# Tuning a nanobody against a bacterial CGGC domain

The target is a bacterial CGGC domain-containing protein: MVKVGIIRCQQTEDTCPGTSCFVARDHGAAHFQPLGETSVVGFVSCGGCSGRRAVQRAQLLARKGAEVIMLSTCMVRGSYGGTMTCPYIGPMREAIERVTGLPIVNGTH

The starting binder is a 126-residue nanobody: EVQLLESGGGLVQAGDSLRLSCAASGRTSSIKLMGWFRQAPGKEREFVAAIYRRLPTRYYADSVKGRFTISRDNAKNTVYLQMNSLKPEDTAIYYCAASLSLNILRLKNPNLVDYWGQGTQVTVSS

In silico complex, binder last:
Amino acid sequence: MVKVGIIRCQQTEDTCPGTSCFVARDHGAAHFQPLGETSVVGFVSCGGCSGRRAVQRAQLLARKGAEVIMLSTCMVRGSYGGTMTCPYIGPMREAIERVTGLPIVNGTH
Amino acid sequence: EVQLLESGGGLVQAGDSLRLSCAASGRTSSIKLMGWFRQAPGKEREFVAAIYRRLPTRYYADSVKGRFTISRDNAKNTVYLQMNSLKPEDTAIYYCAASLSLNILRLKNPNLVDYWGQGTQVTVSS
Repeated sequence: MVKVGIIRCQQTEDTCPGTSCFVARDHGAAHFQPLGETSVVGFVSCGGCSGRRAVQRAQLLARKGAEVIMLSTCMVRGSYGGTMTCPYIGPMREAIERVTGLPIVNGTH
Repeated sequence: EVQLLESGGGLVQAGDSLRLSCAASGRTSSIKLMGWFRQAPGKEREFVAAIYRRLPTRYYADSVKGRFTISRDNAKNTVYLQMNSLKPEDTAIYYCAASLSLNILRLKNPNLVDYWGQGTQVTVSS
């Protein structure tokens, strides 16, 4: 069983509570498929733009037992199939990988 | 109870290409990461490249980025290192490495690597 920490976009919290991430997890679908059986250790927002808090939150997820960090689809691809991605996603991924050593999965659903 | 067997090393000229293979056998289902290290005479063993068995992410040392490509064939439990534009400073014994952890820092630290191959010599003459 792979322990997963999920980081979602803070900008979408008022309109999306993360339901599709958990549906995908429950069915082992989409970006959860290559991980096999999973357990979600935590589900947090990025904490705001520039991504400094997201790196700190990824470290916390790692300390709580996460073996993989998943970036939600809303962060990676924008909401509802849009093309607006988080402009900080690239540097954020690099920093999380460097400090935690954990693999990043680019999307949930 | 994992064995790693490298092949494909040899003597080539600068600018040539070589492809290394590392076949894993035994309890391979527990392996999460595989990769390559190299050790030149009188130097410490250094990280070259790594790939996850079930995720697309790949890592490269800065010295080999753009020239080397790691790939995998999970049906054969094998990883490959395609080495292009070889230079004399690439001369080394190349070791296959495997980790039971998803954490790349455990593979990049040679003291934390779970399994090593025997090594294969790559010599690049000028």

The site includes target P34, L35 and T100, which lie in helices, and the loop residues E67, G101 and P103. The nanobody meets it with two loops, CDR2 (Y52, R54, L55) and CDR3 (L102, N103, I104, L105). Numbering runs sequentially along each chain, with no antibody scheme applied.

All structures and outcomes here come from a prediction model, and real binding may differ. Each variant adds one mutation to the parent, the best design up to that point, and is compared with it.

## The CDR2 edge at position 54

Judged against the starting design, R54L confers essentially no change in predicted binding. The binder's arginine donates a hydrogen bond to the backbone of target P34, whereas leucine only grazes that residue. The bond appears to be dispensable, and the parent keeps R54.

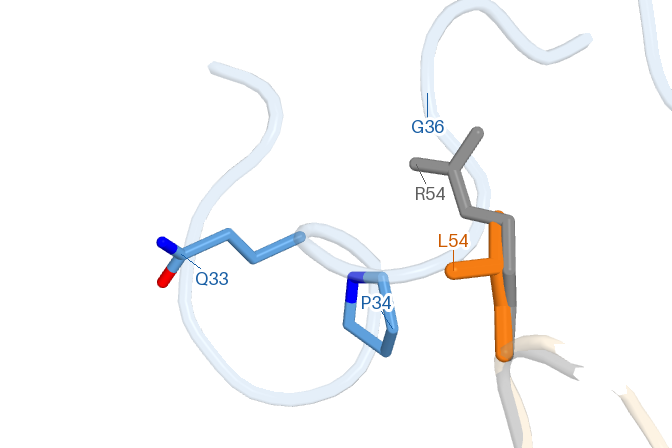
R54L near target Q33, P34 and G36, with the old side chain in gray, the new one in orange and target residues in blue. Here and below, any dashes link polar atoms that lie close in one sampled model; some don't hold up in repeat predictions, and the text doesn't count them.

## CDR3 position 102 and CDR2 position 55

In the L102F variant, predicted recognition of the target is improved. The binder's leucine lies against target E67 and P103. Phenylalanine keeps both contacts and also reaches V2 and V68, two valines in the target's strands. Its broad, flat ring probably covers more of this largely nonpolar patch. This variant becomes the parent.

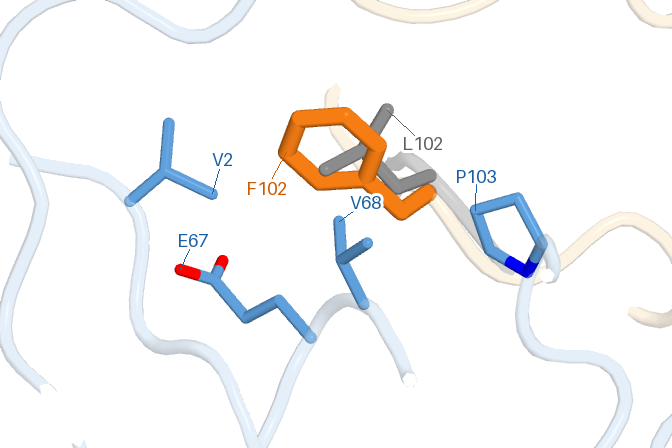
L102F with target V2, E67, V68 and P103.

F102V, when placed in the new parent, shifts predicted binding sharply for the worse. The ring's contacts with target V2, E67, V68 and P103 give way to a complex that cannot be modelled with confidence. Valine is hydrophobic too, but it is short and branches right beside the backbone, so it probably cannot span the patch.

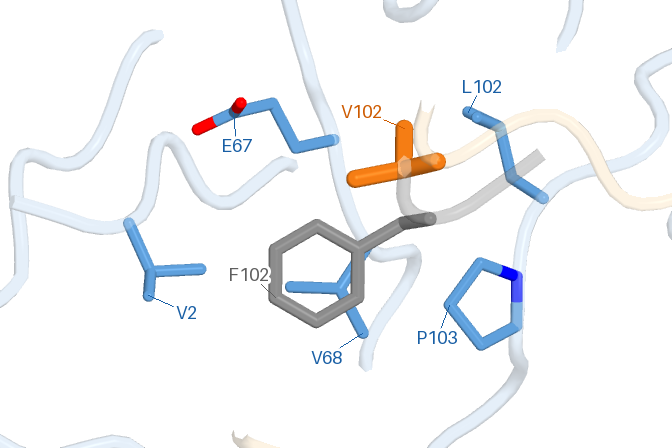
F102V among target V2, E67, V68, L102 and P103.

Introducing F102Q greatly decreases the expected affinity, and again no reliable binding arrangement emerges. Glutamine has more reach than valine, but it ends in a polar amide. Burying that group against the target's valines and proline would likely mean shedding water without finding good hydrogen-bond partners.

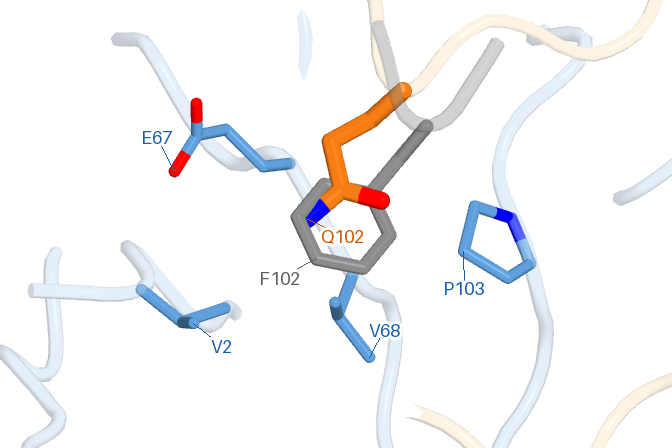
F102Q beside target V2, E67, V68 and P103.

Over in CDR2, L55F confers much weaker predicted binding than the parent. The binder's leucine rests on target L35 and P103, and phenylalanine touches both while adding target V105. The contacts alone don't explain the loss. The ring may be too bulky to sit comfortably here, a reminder that touching more residues need not mean fitting better.

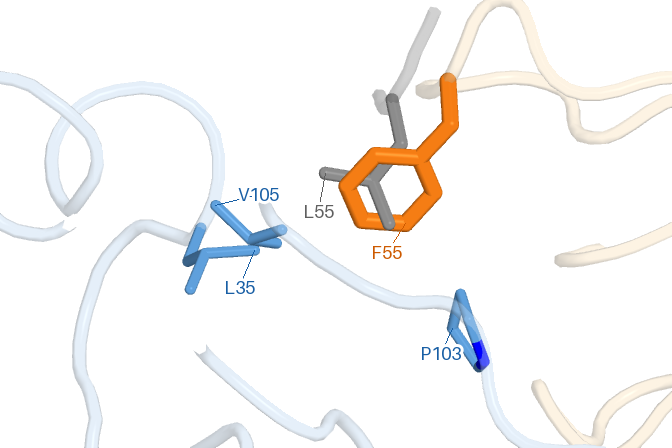
L55F against target L35, P103 and V105.

In the F102I variant, modelled recognition is far poorer than in the parent, and the nanobody has no dependable placement on the target. Isoleucine has the same atoms as the original leucine, which did sit against target E67 and P103. That points to shape: like valine, isoleucine branches at its first side-chain carbon, which may put bulk in the wrong place. F102 stays.

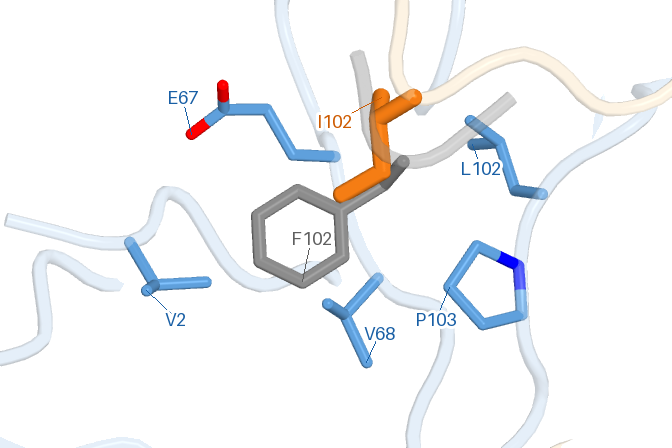
F102I with target V2, E67, V68, L102 and P103.

## Around the target's G101 and P103

Y52R, placed in the parent, moves predicted binding strongly in the unfavorable direction. The binder's tyrosine leans on the ring of target P103, while with arginine the complex becomes too uncertain to read contacts from. A long, charged side chain is plausibly a poor partner for the proline's nonpolar surface.

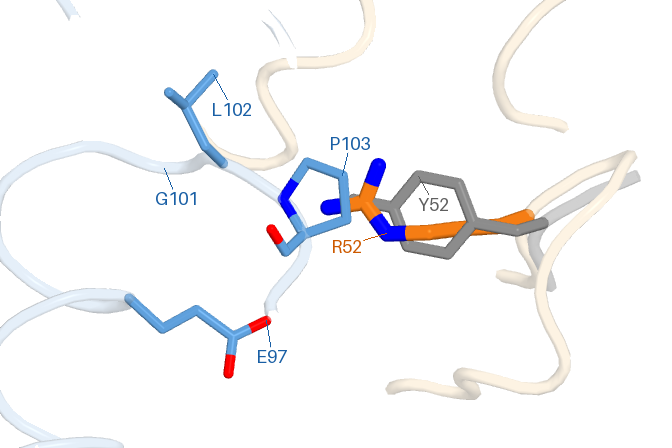
Y52R near target E97, G101, L102 and P103.

Introducing Y52G decreases the predicted affinity. Glycine has no side chain to lay on target P103 and makes no lasting contact. Its neighbors adjust: binder R54 hydrogen-bonds to the backbone of target L35, binder L55 picks up target V68 and V105, and binder Y59 loses a hydrogen bond to target E97. The gains apparently do not make up for what is lost.

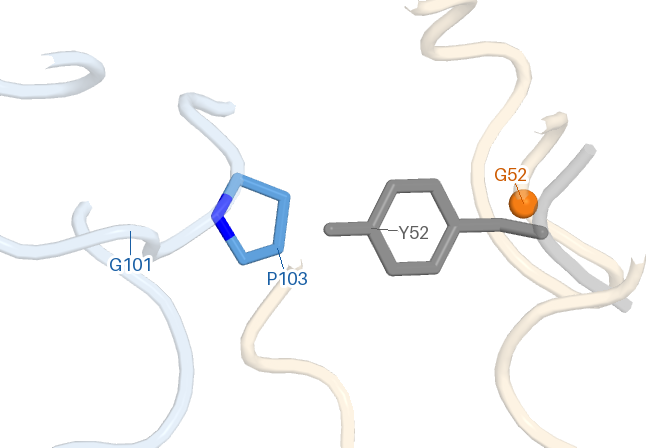
Y52G beside target G101 and P103.

Compared with the parent, the CDR3 mutation L105P confers diminished binding in the model. Proline still touches target G101, as leucine does, but two positions away binder N103 loses both its hydrogen bond to the backbone of target T100 and its contact with G101. Proline restricts the backbone, so it may bend the loop enough to pull N103 out of place.

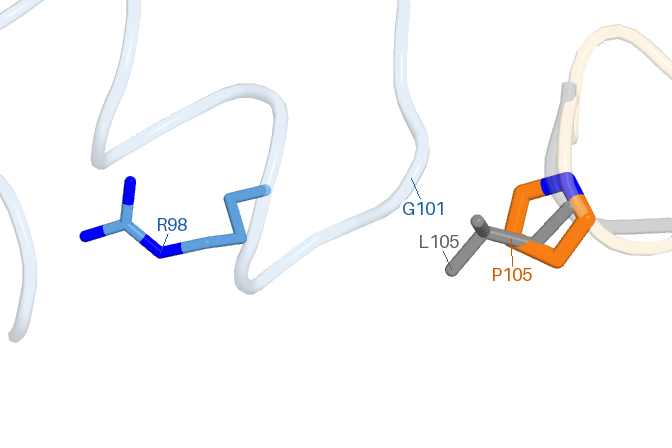
L105P with target R98 and G101.

In the Y52L variant, computed recognition is better than in the parent. Leucine keeps tyrosine's contact with target P103. Meanwhile binder R54 gains a hydrogen bond to the backbone of target L35, binder L55 reaches target V105, and binder Y59 lets go of target E97 altogether.

Glycine produces similar rearrangements, so these cannot be the whole explanation. A reasonable reading is that a smaller residue lets CDR2 settle differently, and leucine allows this while still covering the proline. The parent now carries Y52L + L102F.

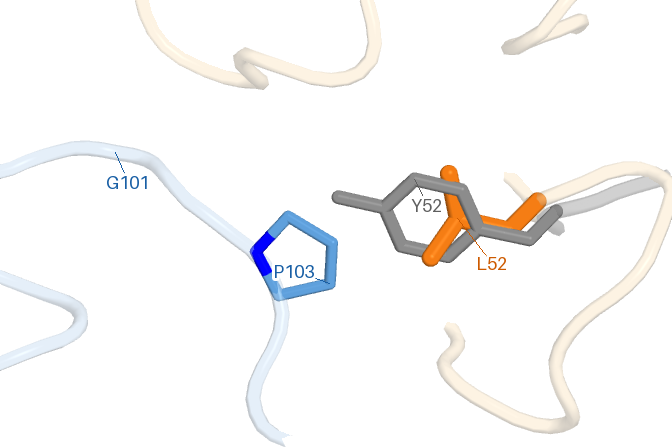
Y52L next to target G101 and P103.

## CDR2 positions 54 and 55, and CDR3 position 103

R54T, when placed in this parent, leaves predicted binding about where it was. Arginine's hydrogen bond to the backbone of target L35 disappears, and threonine merely brushes P34. Once more, a backbone bond from this position seems to be worth little, perhaps because water can satisfy the same groups. The parent is unchanged.

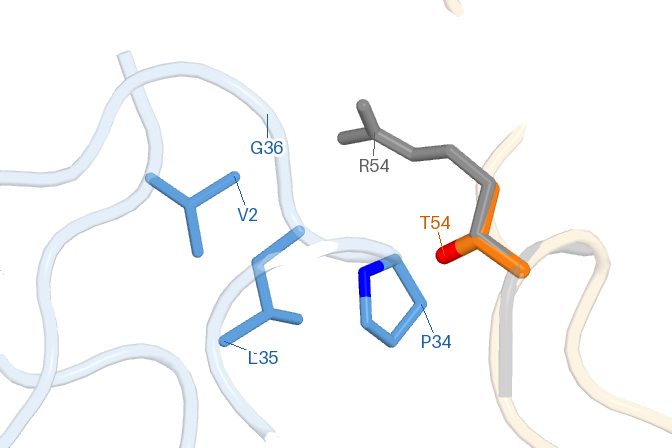
R54T near target V2, P34, L35 and G36.

Introducing N103Y into the binder sharply lowers its expected affinity. The asparagine hydrogen-bonds to the backbone of target T100 and nestles against target G101 and L102. With tyrosine, the model finds no convincing way to dock the nanobody. A large ring probably cannot fit where the small amide tucks in, and its hydroxyl would lie too far out to make the same bond.

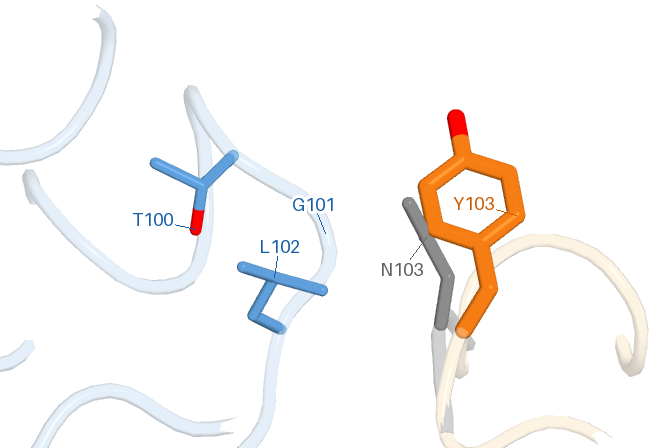
N103Y at target T100, G101 and L102.

Judged against the parent, L55E confers far weaker predicted binding and leaves the position of the nanobody uncertain. The binder's leucine sits among target L35, P103 and V105, all nonpolar. Glutamate would bring a negative charge into that cluster, where nothing is well suited to replace the water around it.

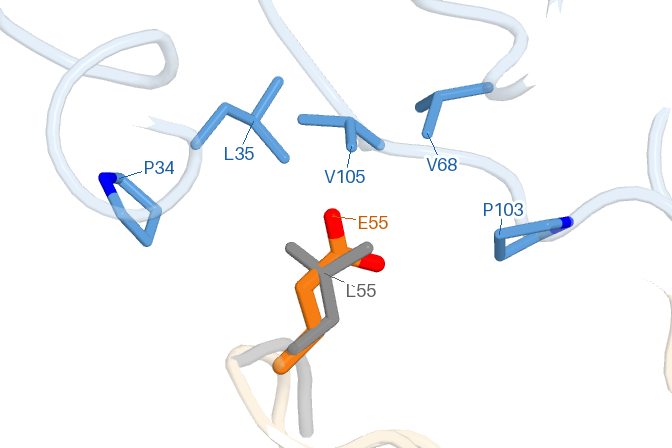
L55E, laid onto the parent's pose, with target P34, L35, V68, P103 and V105.

In the N103D variant, predicted recognition is much poorer than in the parent, with no trustworthy complex to inspect. Aspartate is nearly the same size and shape as asparagine, so bulk is an unlikely cause. It swaps the amide's hydrogen-bond donor for a charged oxygen, which cannot donate to the backbone carbonyl of target T100 and may be repelled by it.

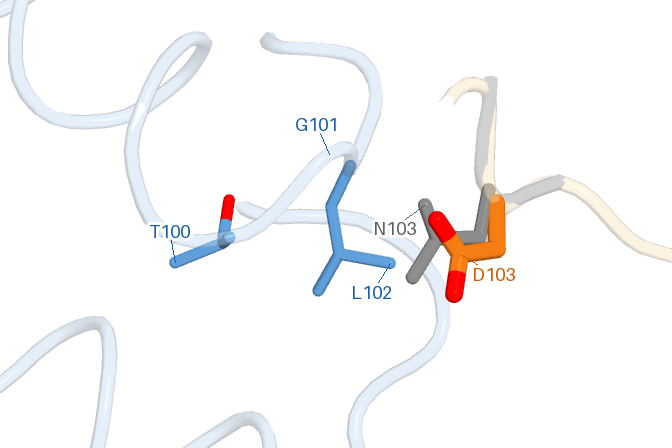
N103D beside target T100, G101 and L102.

## The valine patch and the periphery

F102H, placed in the parent, shifts modelled binding unfavorably. Histidine touches the same four target residues as phenylalanine (V2, E67, V68 and P103), and binder R54 gains a hydrogen bond to the backbone of target P34. A flat ring seems able to preserve the arrangement, but this smaller, more polar one probably gains less from being buried against valines.

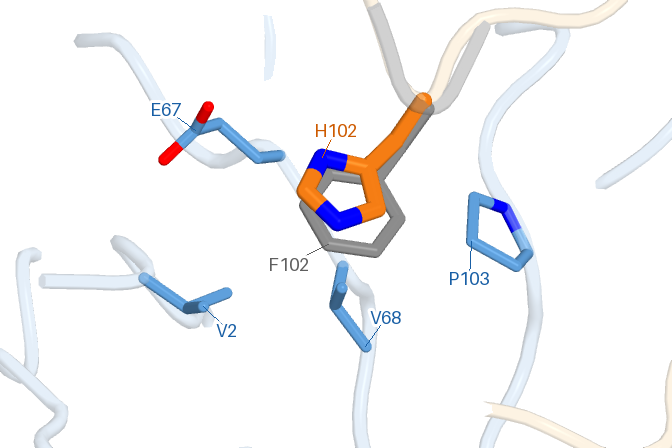
F102H with target V2, E67, V68 and P103.

Introducing R54L, this time alongside L52 and F102, increases the predicted affinity. Arginine's hydrogen bond to the backbone of target L35 is lost and leucine only skims P34, so the contacts offer no clear reason for the gain. The same mutation is neutral in the starting design, which suggests that its value depends on the rest of the binder. The parent becomes Y52L + R54L + L102F.

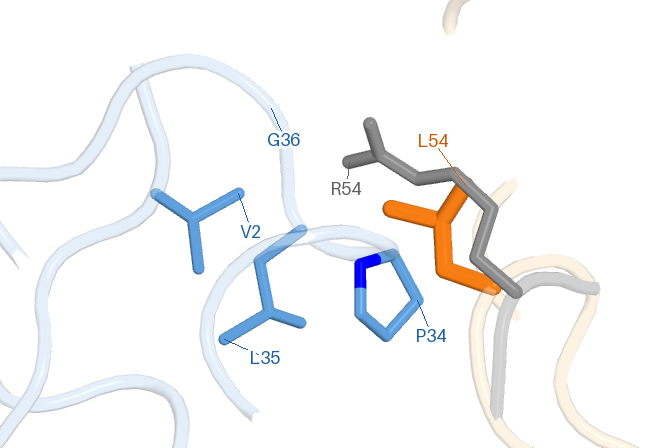
R54L in the Y52L + L102F background, near target V2, P34, L35 and G36.

Relative to that parent, the reversion F102L confers diminished predicted binding. Leucine holds on to target E67 and P103 but no longer reaches V2 or V68, and a new contact between binder L55 and target P34 does not compensate. Phenylalanine thus beats leucine in two backgrounds, supporting the idea that covering the valines matters.

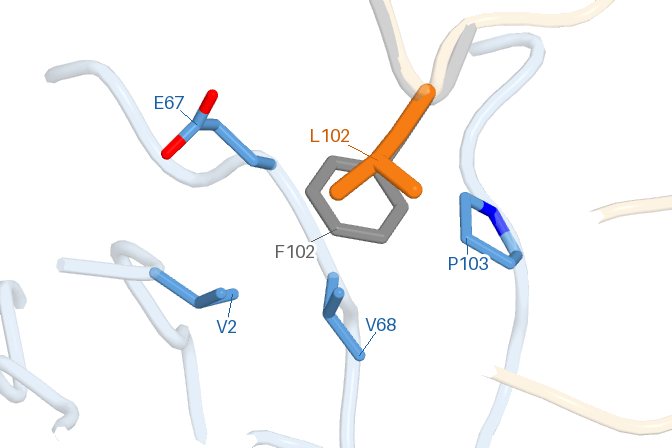
F102L against target V2, E67, V68 and P103.

In the D114N variant, expected recognition is about equal to the parent's. This binder position belongs to CDR3, but neither aspartate nor asparagine makes a persistent contact with the target. Removing a charge away from the interface appears to matter little, and D114 is retained.

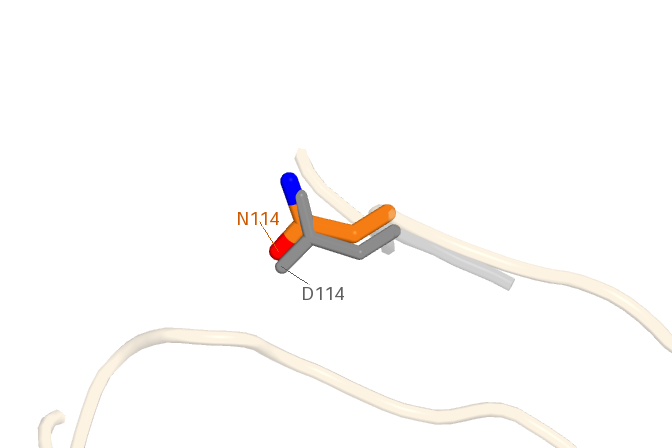
D114N, with no target residue close enough to be drawn.

L54E, when placed in the parent, moves predicted binding in the unfavorable direction. Both binder side chains make only glancing contact with target P34, so no lost contact accounts for the drop. Since arginine, threonine and leucine are all accommodated here, the negative charge is a possible cause. L54 stays.

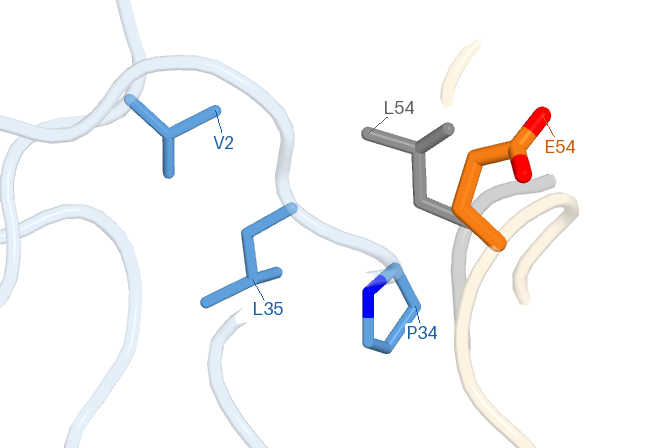
L54E near target V2, P34 and L35.

## The whole interface

The best design overall is Y52L + R54L + L102F: EVQLLESGGGLVQAGDSLRLSCAASGRTSSIKLMGWFRQAPGKEREFVAAILRLLPTRYYADSVKGRFTISRDNAKNTVYLQMNSLKPEDTAIYYCAASLSFNILRLKNPNLVDYWGQGTQVTVSS

It is predicted to bind far better than the starting nanobody, although the modelled interface is only moderately confident.

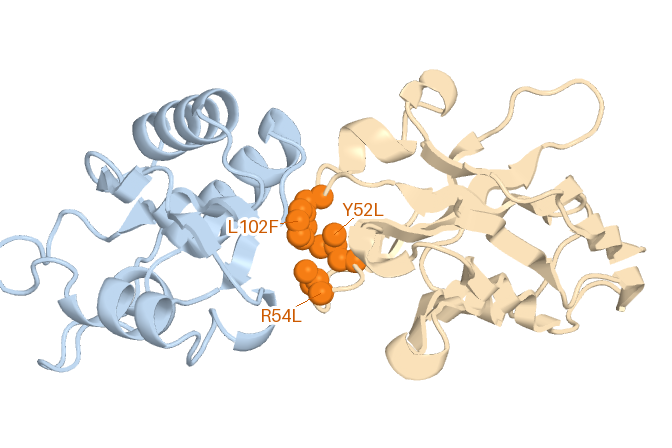
The whole final complex, with the target in pale blue, the binder in pale orange and the side chains that differ from the start as orange spheres.

The predictions favor a binder that surrounds target P103 with well-fitted nonpolar side chains, supplied here by positions 52, 55 and 102. At 102 the preference is phenylalanine, whose ring extends to target V2 and V68. Leucine and histidine are weaker options, and valine, isoleucine and glutamine are best avoided. Leucine is the preferred residue at 52, ahead of tyrosine, glycine and especially arginine. It also suits 55, against target L35, P103 and V105, where both a bulky ring and a negative charge fare very poorly.

The target's backbone around T100 and G101 calls for precise hydrogen bonding. The model favors asparagine at binder 103, with a small amide that can donate to T100, over either aspartate or tyrosine. Binder I104 pairs backbone to backbone with target G101 and L105 lies against the same glycine, so the loop's shape is worth preserving, and proline at 105 is disfavored.

There is more freedom at the margins, with leucine preferred at binder 54 once the other two mutations are present, and glutamate disfavored. Above all, the predictions favor snug hydrophobic cover of the target's proline and valines, an intact set of hydrogen bonds along T100 and G101, and no charge buried in either place.